Substitutions in an antibody Fv against a DNA repair protein

The target was a DNA repair protein from Pseudomonadota, possibly a single domain of it.

Target sequence: MNTMTVDDFHATIEFDPELDMFRGEILGLNGGADFYGKNPKELRTELKRSLQTFLDVCKEKGIEPRRHIA

Starting Fv, numbered sequentially along each chain: VH: EVQLVESGGGLVQPGGSLRLSCAASGFTVSDYFMHWVRQAPGKGLEWVASIRLDRGYIYYADSVKGRFTISADTSKNTAYLQMNSLRAEDTAVYYCARALHRRFGYGMAYWGQGTLVTVSS VL: DIQMTQSPSSLSASVGDRVTITCRASQSIFIRLAWYQQKPGKAPKLLIYSASKLASGVPSRFSGSRSGTDFTLTISSLQPEDFATYYCQQDDNPLSITFGQGTKVEIK

The predicted pose of the binder on its target:
């Protein structure tokens, strides 16, 4: 299983043949955030950027960023 | 073949309400992000609202939040936009659009013909 | 919200010209940019998604590219059917979707 973690957010990594890149999908969000990269370094950089953008928009709009069932 | 047909536009007074429908065919409406995008006469495109019914995700532009409600009904394969407390600046052609891909971030590939909403005294 | 600044607002061109339209994002959106064509009285048509991928059925004279937060739509040899208004659109996440203000391409 190909995964990455930043700041307690987990992402799955899979190859995207449409874009010829690896795609990450951040799990557990109240919405969606994904990221792309050609290698692990680029993937981590883009994960951080995408997550931060998602969190910033959530704060701006008053949305709870985590999808929580409890 | 994917098709989207909007209906329900018309002339309405400020403060009034109107409900738009987007009848979908060729796909299941709950499987994709569905969007409402509007265009005031002679102006550019403005995103209004989005729904991903199977995930329970609903989002609004700040300009319509609290006044408009997006919804969808899988049994009728139709998305809706309930517009309340309408203002003159809501006057526009309203388009329904479907995302290209089940994943987010691939643009809006399928569009209806648009339905005109005019808010005028 | 991420602002998309599109330039020019309009341009005049002749059939056969190379046309370039730019769109700048106010922050990084990676490749999350789409280009649309709209003719008067018609719905927008998706041309390019993911910054550079050509949508199905779109002629190969259309191309998209990215340099950082600057995005370019290029029409290599303008055809009569290409006179339209063009919009960029970012969708870095589903919470905020924004369009550029549009570029009208007119007959010279």
């Amino acid at each position: 299983m190909n995964t990455m973690t930043v700041d307690d957010f987990h992402a799955t990594i899979e190859f995207d043949p449409e874009l010829d890149m690896f795609r990450g999908e951040i799990l557990g969000l109240n919405g969606g955030a994904d990221f792309y990269g050609k290698n692990p370094k680029e993937l981590r950089t883009e994960l951080k950027r995408s997550l931060q953008t998602f969190l910033d928009v959530c704060k701006e709009k008053g949305i709870e960023p985590r999808r929580h069932i409890a | 073949e994917v098709q989207l047909v909007e209906s329900g536009g018309g002339l309405v007074q400020p403060g009034g309400s109107l409900r738009l429908s987007c009848a979908a065919s060729g796909f299941t409406v709950s499987d994709y992000f569905m969007h409402w995008v509007r265009q005031a006469p002679g102006k550019g495109l403005e995103w209004v609202a989005s729904i991903r019914l199977d995930r329970g995700y609903i989002y609004y532009a700040d300009s319509v939040k609290g006044r408009f409600t997006i919804s969808a009904d899988t049994s009728k394969n139709t998305a809706y936009l309930q517009m309340n407390s309408l203002r003159a600046e809501d006057t526009a052609v309203y388009y329904c659009a479907r995302a290209l891909h089940r994943r987010f971030g691939y643009g809006m590939a399928y569009w209806g013909q648009g339905t005109l909403v005019t808010v005028s005294s | 919200d991420i602002q998309m600044t599109q330039s020019p607002s309009s341009l005049s061109a002749s059939v056969g010209d190379r046309v370039t339209i730019t769109c700048r994002a106010s922050q990084s959106i990676f490749i999350r940019l789409a280009w649309y064509q709209q003719k008067p009285g018609k719905a927008p048509k998706l041309l390019i998604y993911s910054a550079s991928k050509l949508a199905s059925g779109v002629p190969s004279r259309f191309s998209g590219s990215r340099s950082g937060t600057d995005f370019t739509l290029t029409i290599s040899s303008l055809q009569p059917e290409d006179f339209a208004t063009y919009y960029c659109q970012q969708d870095d996440n589903p919470l905020s979707i924004t369009f550029g203000q549009g570029t009208k391409v007119e007959i010279k």

All structures and binding outcomes here were predicted by computation, and none was measured.

The variant combining heavy-chain Y59→F and light-chain L95→A was predicted to lower affinity. In the parent sequence, Y59 of CDR-H2 grazed the target's N30 and G31, while L95 of CDR-L3 rested against its helical F54 and V57. The variant could not be placed reliably on the target. Loss of the leucine's hydrophobic bulk or the tyrosine's hydroxyl could have been responsible, and both substitutions were dropped.

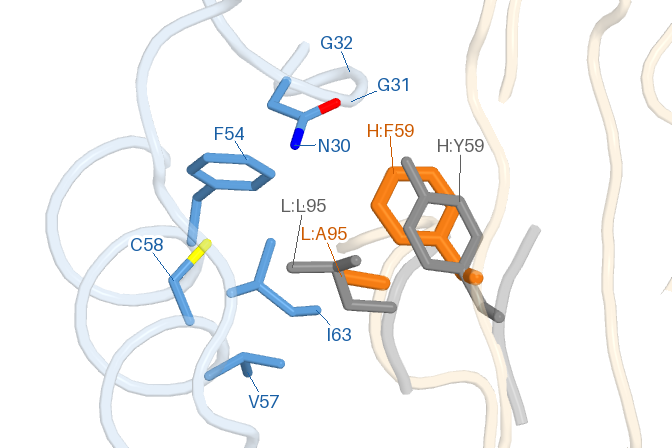
Light-chain L95→A and heavy-chain Y59→F near target N30, G31, F54 and V57, with old side chains gray, new ones orange and target residues blue. In every panel, a dashed line is a polar contact in that particular model; some don't hold up in repeat predictions, and the text doesn't count them.

Heavy-chain Y106→R with light-chain F30→Y was likely, relative to the parent sequence, to benefit binding. In CDR-H3, Y106 had hydrogen-bonded to the target's D16 and Y36. Arginine kept the bond to Y36, formed salt bridges with the acidic D16 and E18, and lay against L19. In CDR-L1, the new tyrosine preserved the phenylalanine's packing with target M21, Y36 and E46, and its hydroxyl allowed a hydrogen bond to E42. Both substitutions were carried forward.

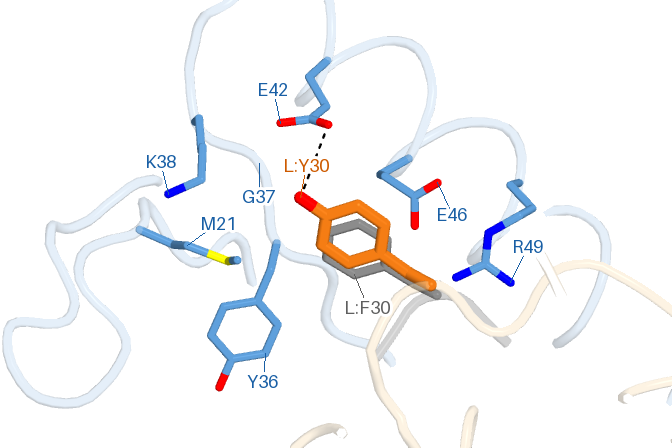
Light-chain F30→Y beside target M21, Y36, E42 and E46.

The reversion heavy-chain R106→Y was made next, and the predicted outcome was essentially no change in binding. Tyrosine gave up the salt bridges but hydrogen-bonded to target D16 and Y36 and leaned on E18. Either side chain apparently suited this polar patch, which pointed to light-chain Y30 as the main source of the preceding gain. The parent sequence kept R106.

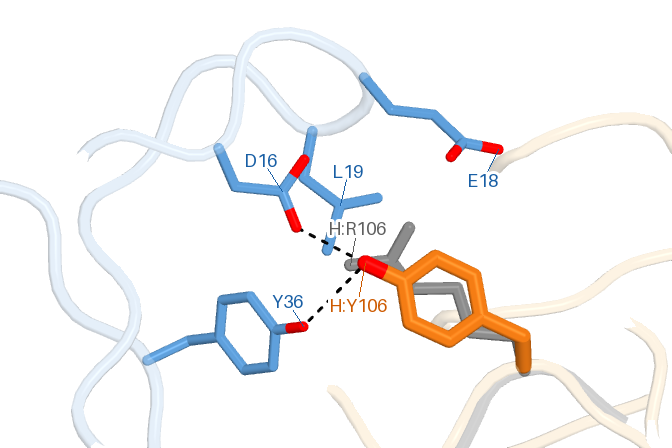
Heavy-chain R106→Y beside target D16, E18, L19 and Y36.

The computed outcome of light-chain Y30→K for engagement of the target was a large loss. With the ring that had covered target M21 and Y36 gone, along with the hydroxyl that reached E42, the model found no dependable binding arrangement. A positive charge might seem suited to the target's E42 and E46, but a slender, flexible lysine probably could not replace the broad aromatic surface. Y30 stayed.

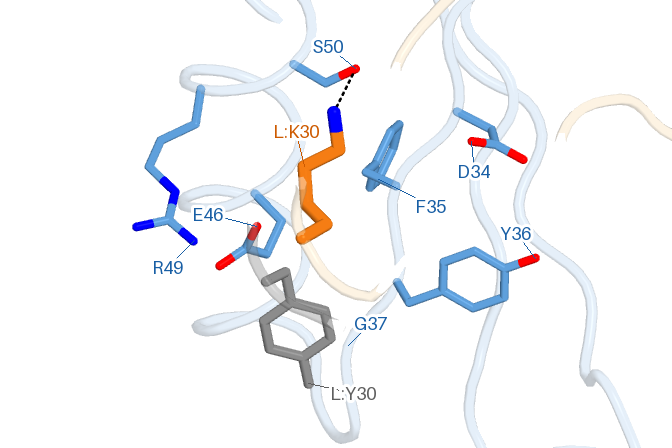
Light-chain Y30→K near target Y36, E46 and R49.

Heavy-chain Y57→W together with heavy-chain R102→K produced tighter predicted binding. In CDR-H2, Y57 had lain against target G31 and hydrogen-bonded to R67. Tryptophan lost that bond but spread over both G31 and G32, and nearby heavy-chain Y59 gained a hydrogen bond to the backbone of target N30 and contact with I63. Glycines leave a loop's backbone exposed, so a wide, flat ring may fit well there. Position 102 of CDR-H3 made no lasting contact as either residue, although its contribution was not tested separately. Both substitutions entered the parent sequence.

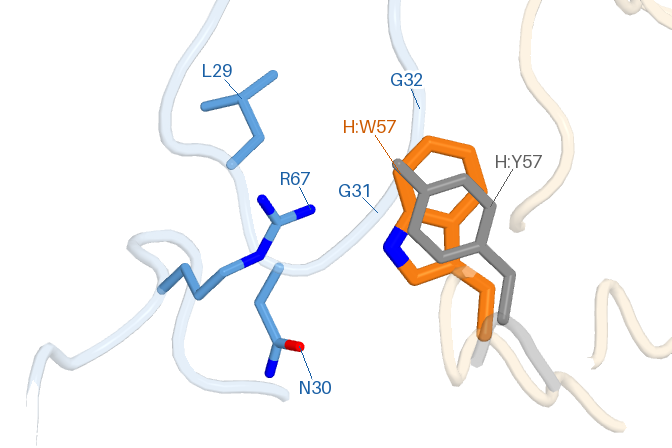
Heavy-chain Y57→W beside target N30, G31, G32 and R67.

The variant light-chain I29→V was classed by the prediction as affinity-lowering. Isoleucine and valine alike only brushed the target's R49, so the contacts did not explain the decline. The larger side chain may have helped support CDR-L1, and it was retained.

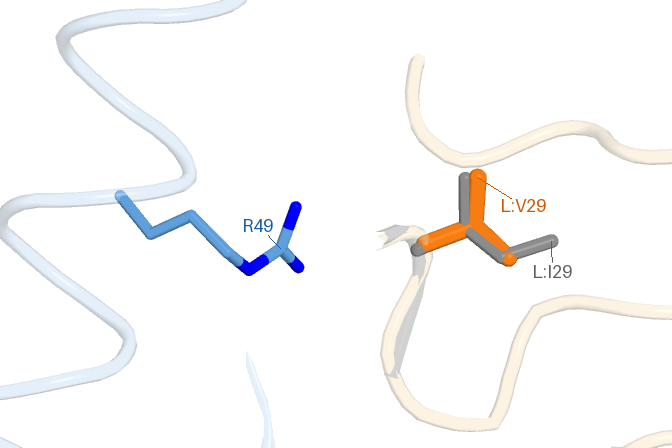
Light-chain I29→V near target R49.

Heavy-chain F104→K with heavy-chain R106→F was likely to be neutral for binding. Phenylalanine at 106 lost the salt bridges to target D16 and E18 and the hydrogen bond to Y36. Meanwhile, position 104, which had only skimmed target D34, now reached D16 and R23 as lysine and took over the salt bridges to D16 and E18. The acidic patch seemed able to accept a positive charge from either CDR-H3 position. Neither substitution was kept.

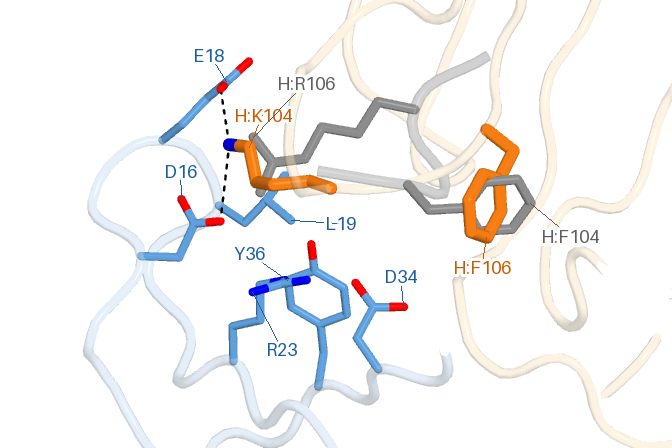
Heavy-chain F104→K and R106→F near target D16, E18, R23, D34 and Y36.

When heavy-chain R55→I was introduced, predicted binding declined. In this parent sequence, the CDR-H2 arginine formed a salt bridge with target E25, although it also sat near the similarly charged R67. Isoleucine only grazed R67, and heavy-chain Y59 lost contact with target I63. The salt bridge may have been worth more than relief from the repulsion, and R55 remained.

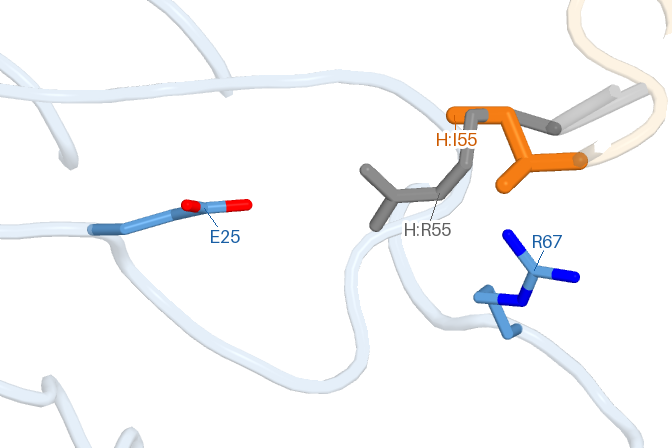
Heavy-chain R55→I near target E25 and R67.

The modelled outcome of heavy-chain W57→L with light-chain Q27→S was a large loss of binding. Leucine still touched target G31 but no longer covered G32, and heavy-chain Y59 again parted from target I63. In CDR-L1, serine lacked the reach of the glutamine that had hydrogen-bonded to the target's helical T53. Shortening either side chain could have done the damage, and the pair was discarded.

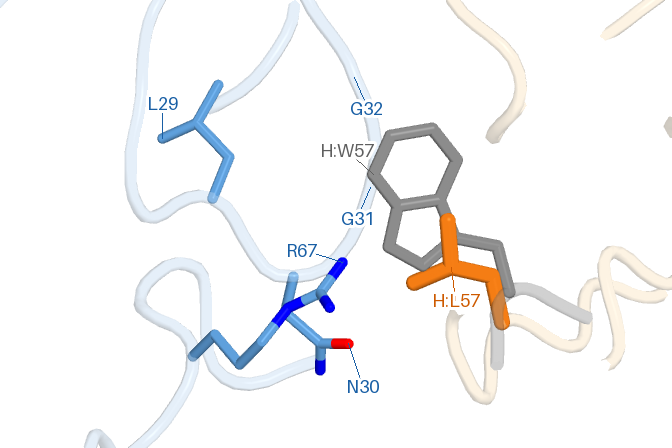
Heavy-chain W57→L beside target G31 and G32.

What light-chain R32→K produced in the model was tighter binding. Like arginine, this CDR-L1 lysine formed a salt bridge with target D34, hydrogen-bonded to its backbone and lay against Y36. It also nestled against D34, and light-chain L95 gained contact with target I63, although the lysine's charge came near that of target R49. The smaller charged group may have allowed closer seating, but such similar contacts explained the gain only in part. K32 was carried forward.

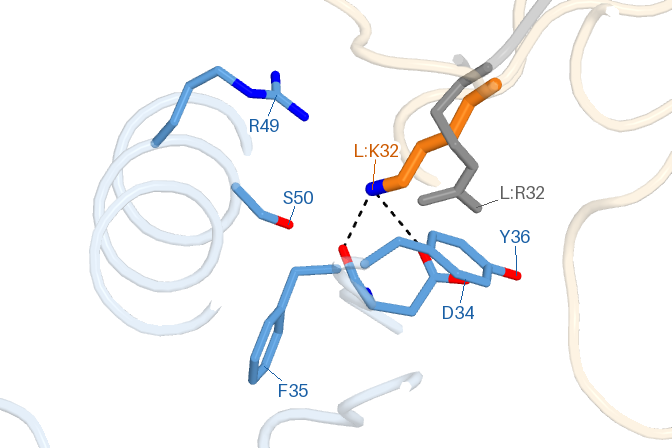
Light-chain R32→K beside target D34, Y36 and R49.

The variant bearing heavy-chain G56→D and light-chain Y30→R was predicted to be strongly affinity-lowering. G56 of CDR-H2 had made no persistent contact, and aspartate only brushed target N30 and R67. Arginine at 30 formed a salt bridge and a hydrogen bond with target D34, abandoning the tyrosine's contacts with M21, Y36, E42 and E46. Light-chain Q27 also lost its bond to target T53. The result echoed that of lysine at 30, though the aspartate may have contributed, and neither substitution was adopted.

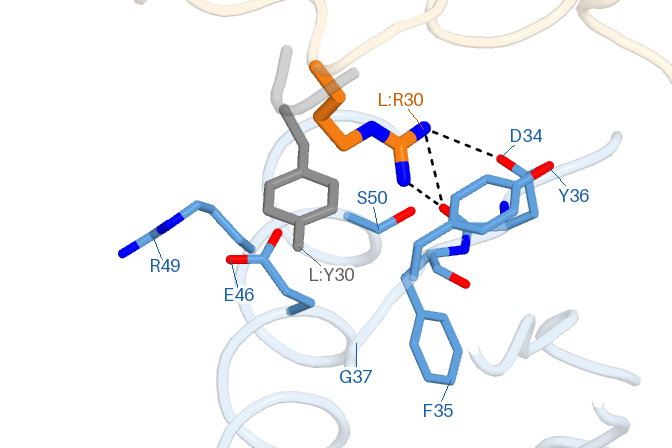
Light-chain Y30→R near target D34, Y36 and E46.

Heavy-chain R55→I, now made in the parent sequence containing light-chain K32, was likely to be neutral for binding. Here R55 offered only a backbone hydrogen bond to target R67, and isoleucine made no stable contact. With no salt bridge to target E25 at stake, the substitution plausibly cost less than before. The arginine was left in place.

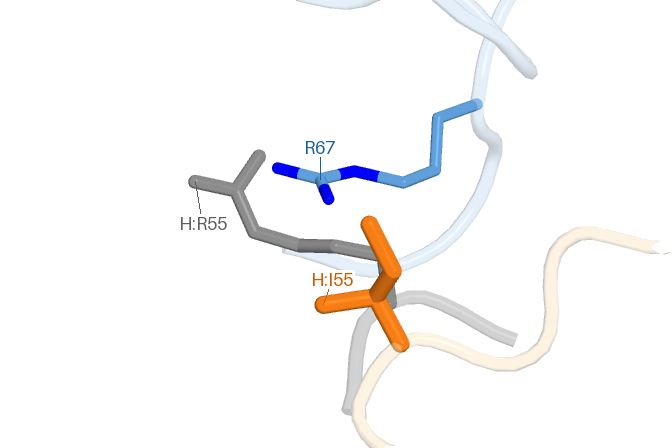
Heavy-chain R55→I near target R67.

Light-chain S28→T and Y30→R were introduced together, and the computed outcome was a decline in binding. Threonine lost the backbone hydrogen bond that S28 of CDR-L1 had made to target R49. Arginine only skimmed target D34, E46 and S50, in place of the tyrosine's extensive packing, and heavy-chain Y59 and Y60 lost contacts elsewhere. The effects could not be separated, but again a basic residue seemed a poor replacement for the ring at 30. The parent sequence was unchanged.

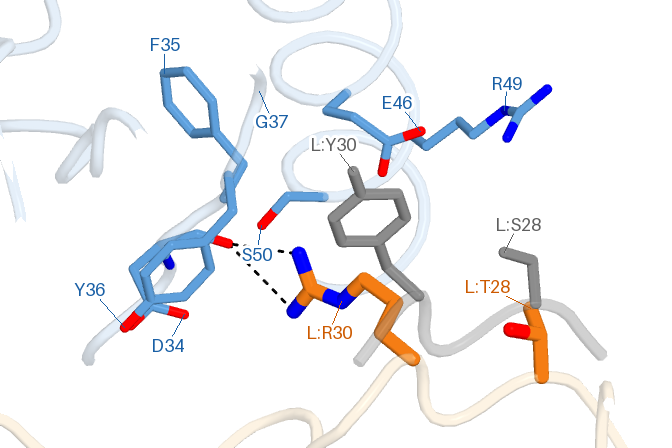
Light-chain Y30→R and S28→T near target D34, E46, R49 and S50.

The predicted outcome of light-chain Y49→F for engagement of the target was no appreciable change. This framework tyrosine had both rested against and hydrogen-bonded to target E18, and phenylalanine kept only the packing. The bond apparently added little, perhaps because water could satisfy the glutamate equally well. Y49 was retained.

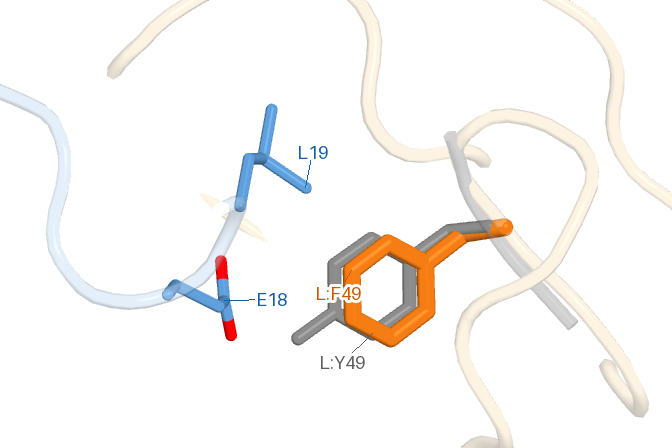
Light-chain Y49→F beside target E18 and L19.

Heavy-chain F104→L produced essentially unaltered predicted binding. In this parent sequence, F104 lay across target G32, A33 and D34, and leucine covered the same residues. An aromatic ring thus seemed unnecessary at this CDR-H3 position, and the substitution was not carried forward.

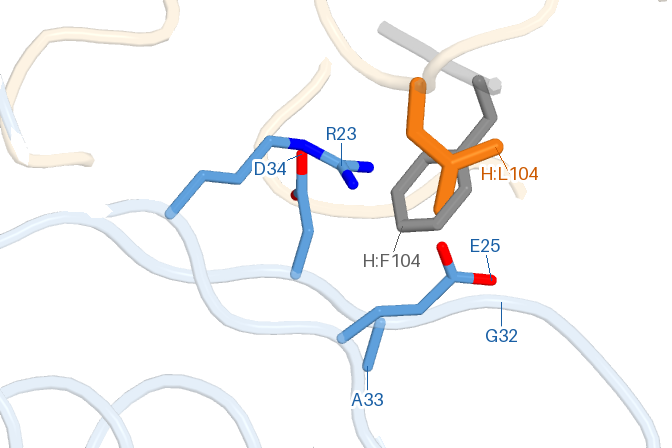
Heavy-chain F104→L beside target G32, A33 and D34.

The best design overall carried heavy-chain Y57→W, R102→K and Y106→R and light-chain F30→Y and R32→K. It was predicted to bind far better than the starting Fv, with moderate confidence in the modelled interface.

Final Fv: VH: EVQLVESGGGLVQPGGSLRLSCAASGFTVSDYFMHWVRQAPGKGLEWVASIRLDRGWIYYADSVKGRFTISADTSKNTAYLQMNSLRAEDTAVYYCARALHKRFGRGMAYWGQGTLVTVSS VL: DIQMTQSPSSLSASVGDRVTITCRASQSIYIKLAWYQQKPGKAPKLLIYSASKLASGVPSRFSGSRSGTDFTLTISSLQPEDFATYYCQQDDNPLSITFGQGTKVEIK

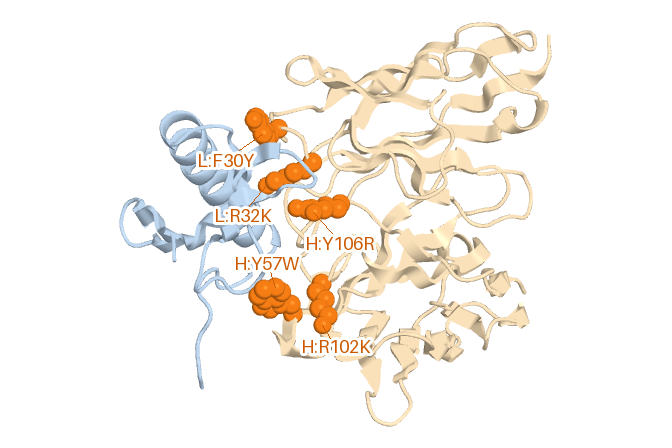
The final complex, with the target pale blue, the binder pale orange and side chains that differ from the start as orange spheres.

For this target, the predictions favored an aromatic residue at light-chain 30, preferably tyrosine, to cover target M21 and Y36 and hydrogen-bond to E42. They favored lysine over arginine at light-chain 32, facing target D34, and isoleucine over valine at light-chain 29. The target's D16 and E18 accepted either positive charge or hydrogen bonding from CDR-H3, while heavy-chain 104 and light-chain 49 tolerated conservative changes.

Less directly, since the evidence came from paired substitutions, the predictions supported tryptophan at heavy-chain 57 over the target's G31 and G32, with tyrosine at heavy-chain 59 alongside. They likewise supported leucine at light-chain 95 against the hydrophobic target residues F54, V57 and I63, and light-chain Q27 and S28 as hydrogen-bonding partners for target T53 and R49. They weighed most consistently against a basic residue at light-chain 30, and also against variants that shortened the side chains at heavy-chain 57 or light-chain 27 and 95.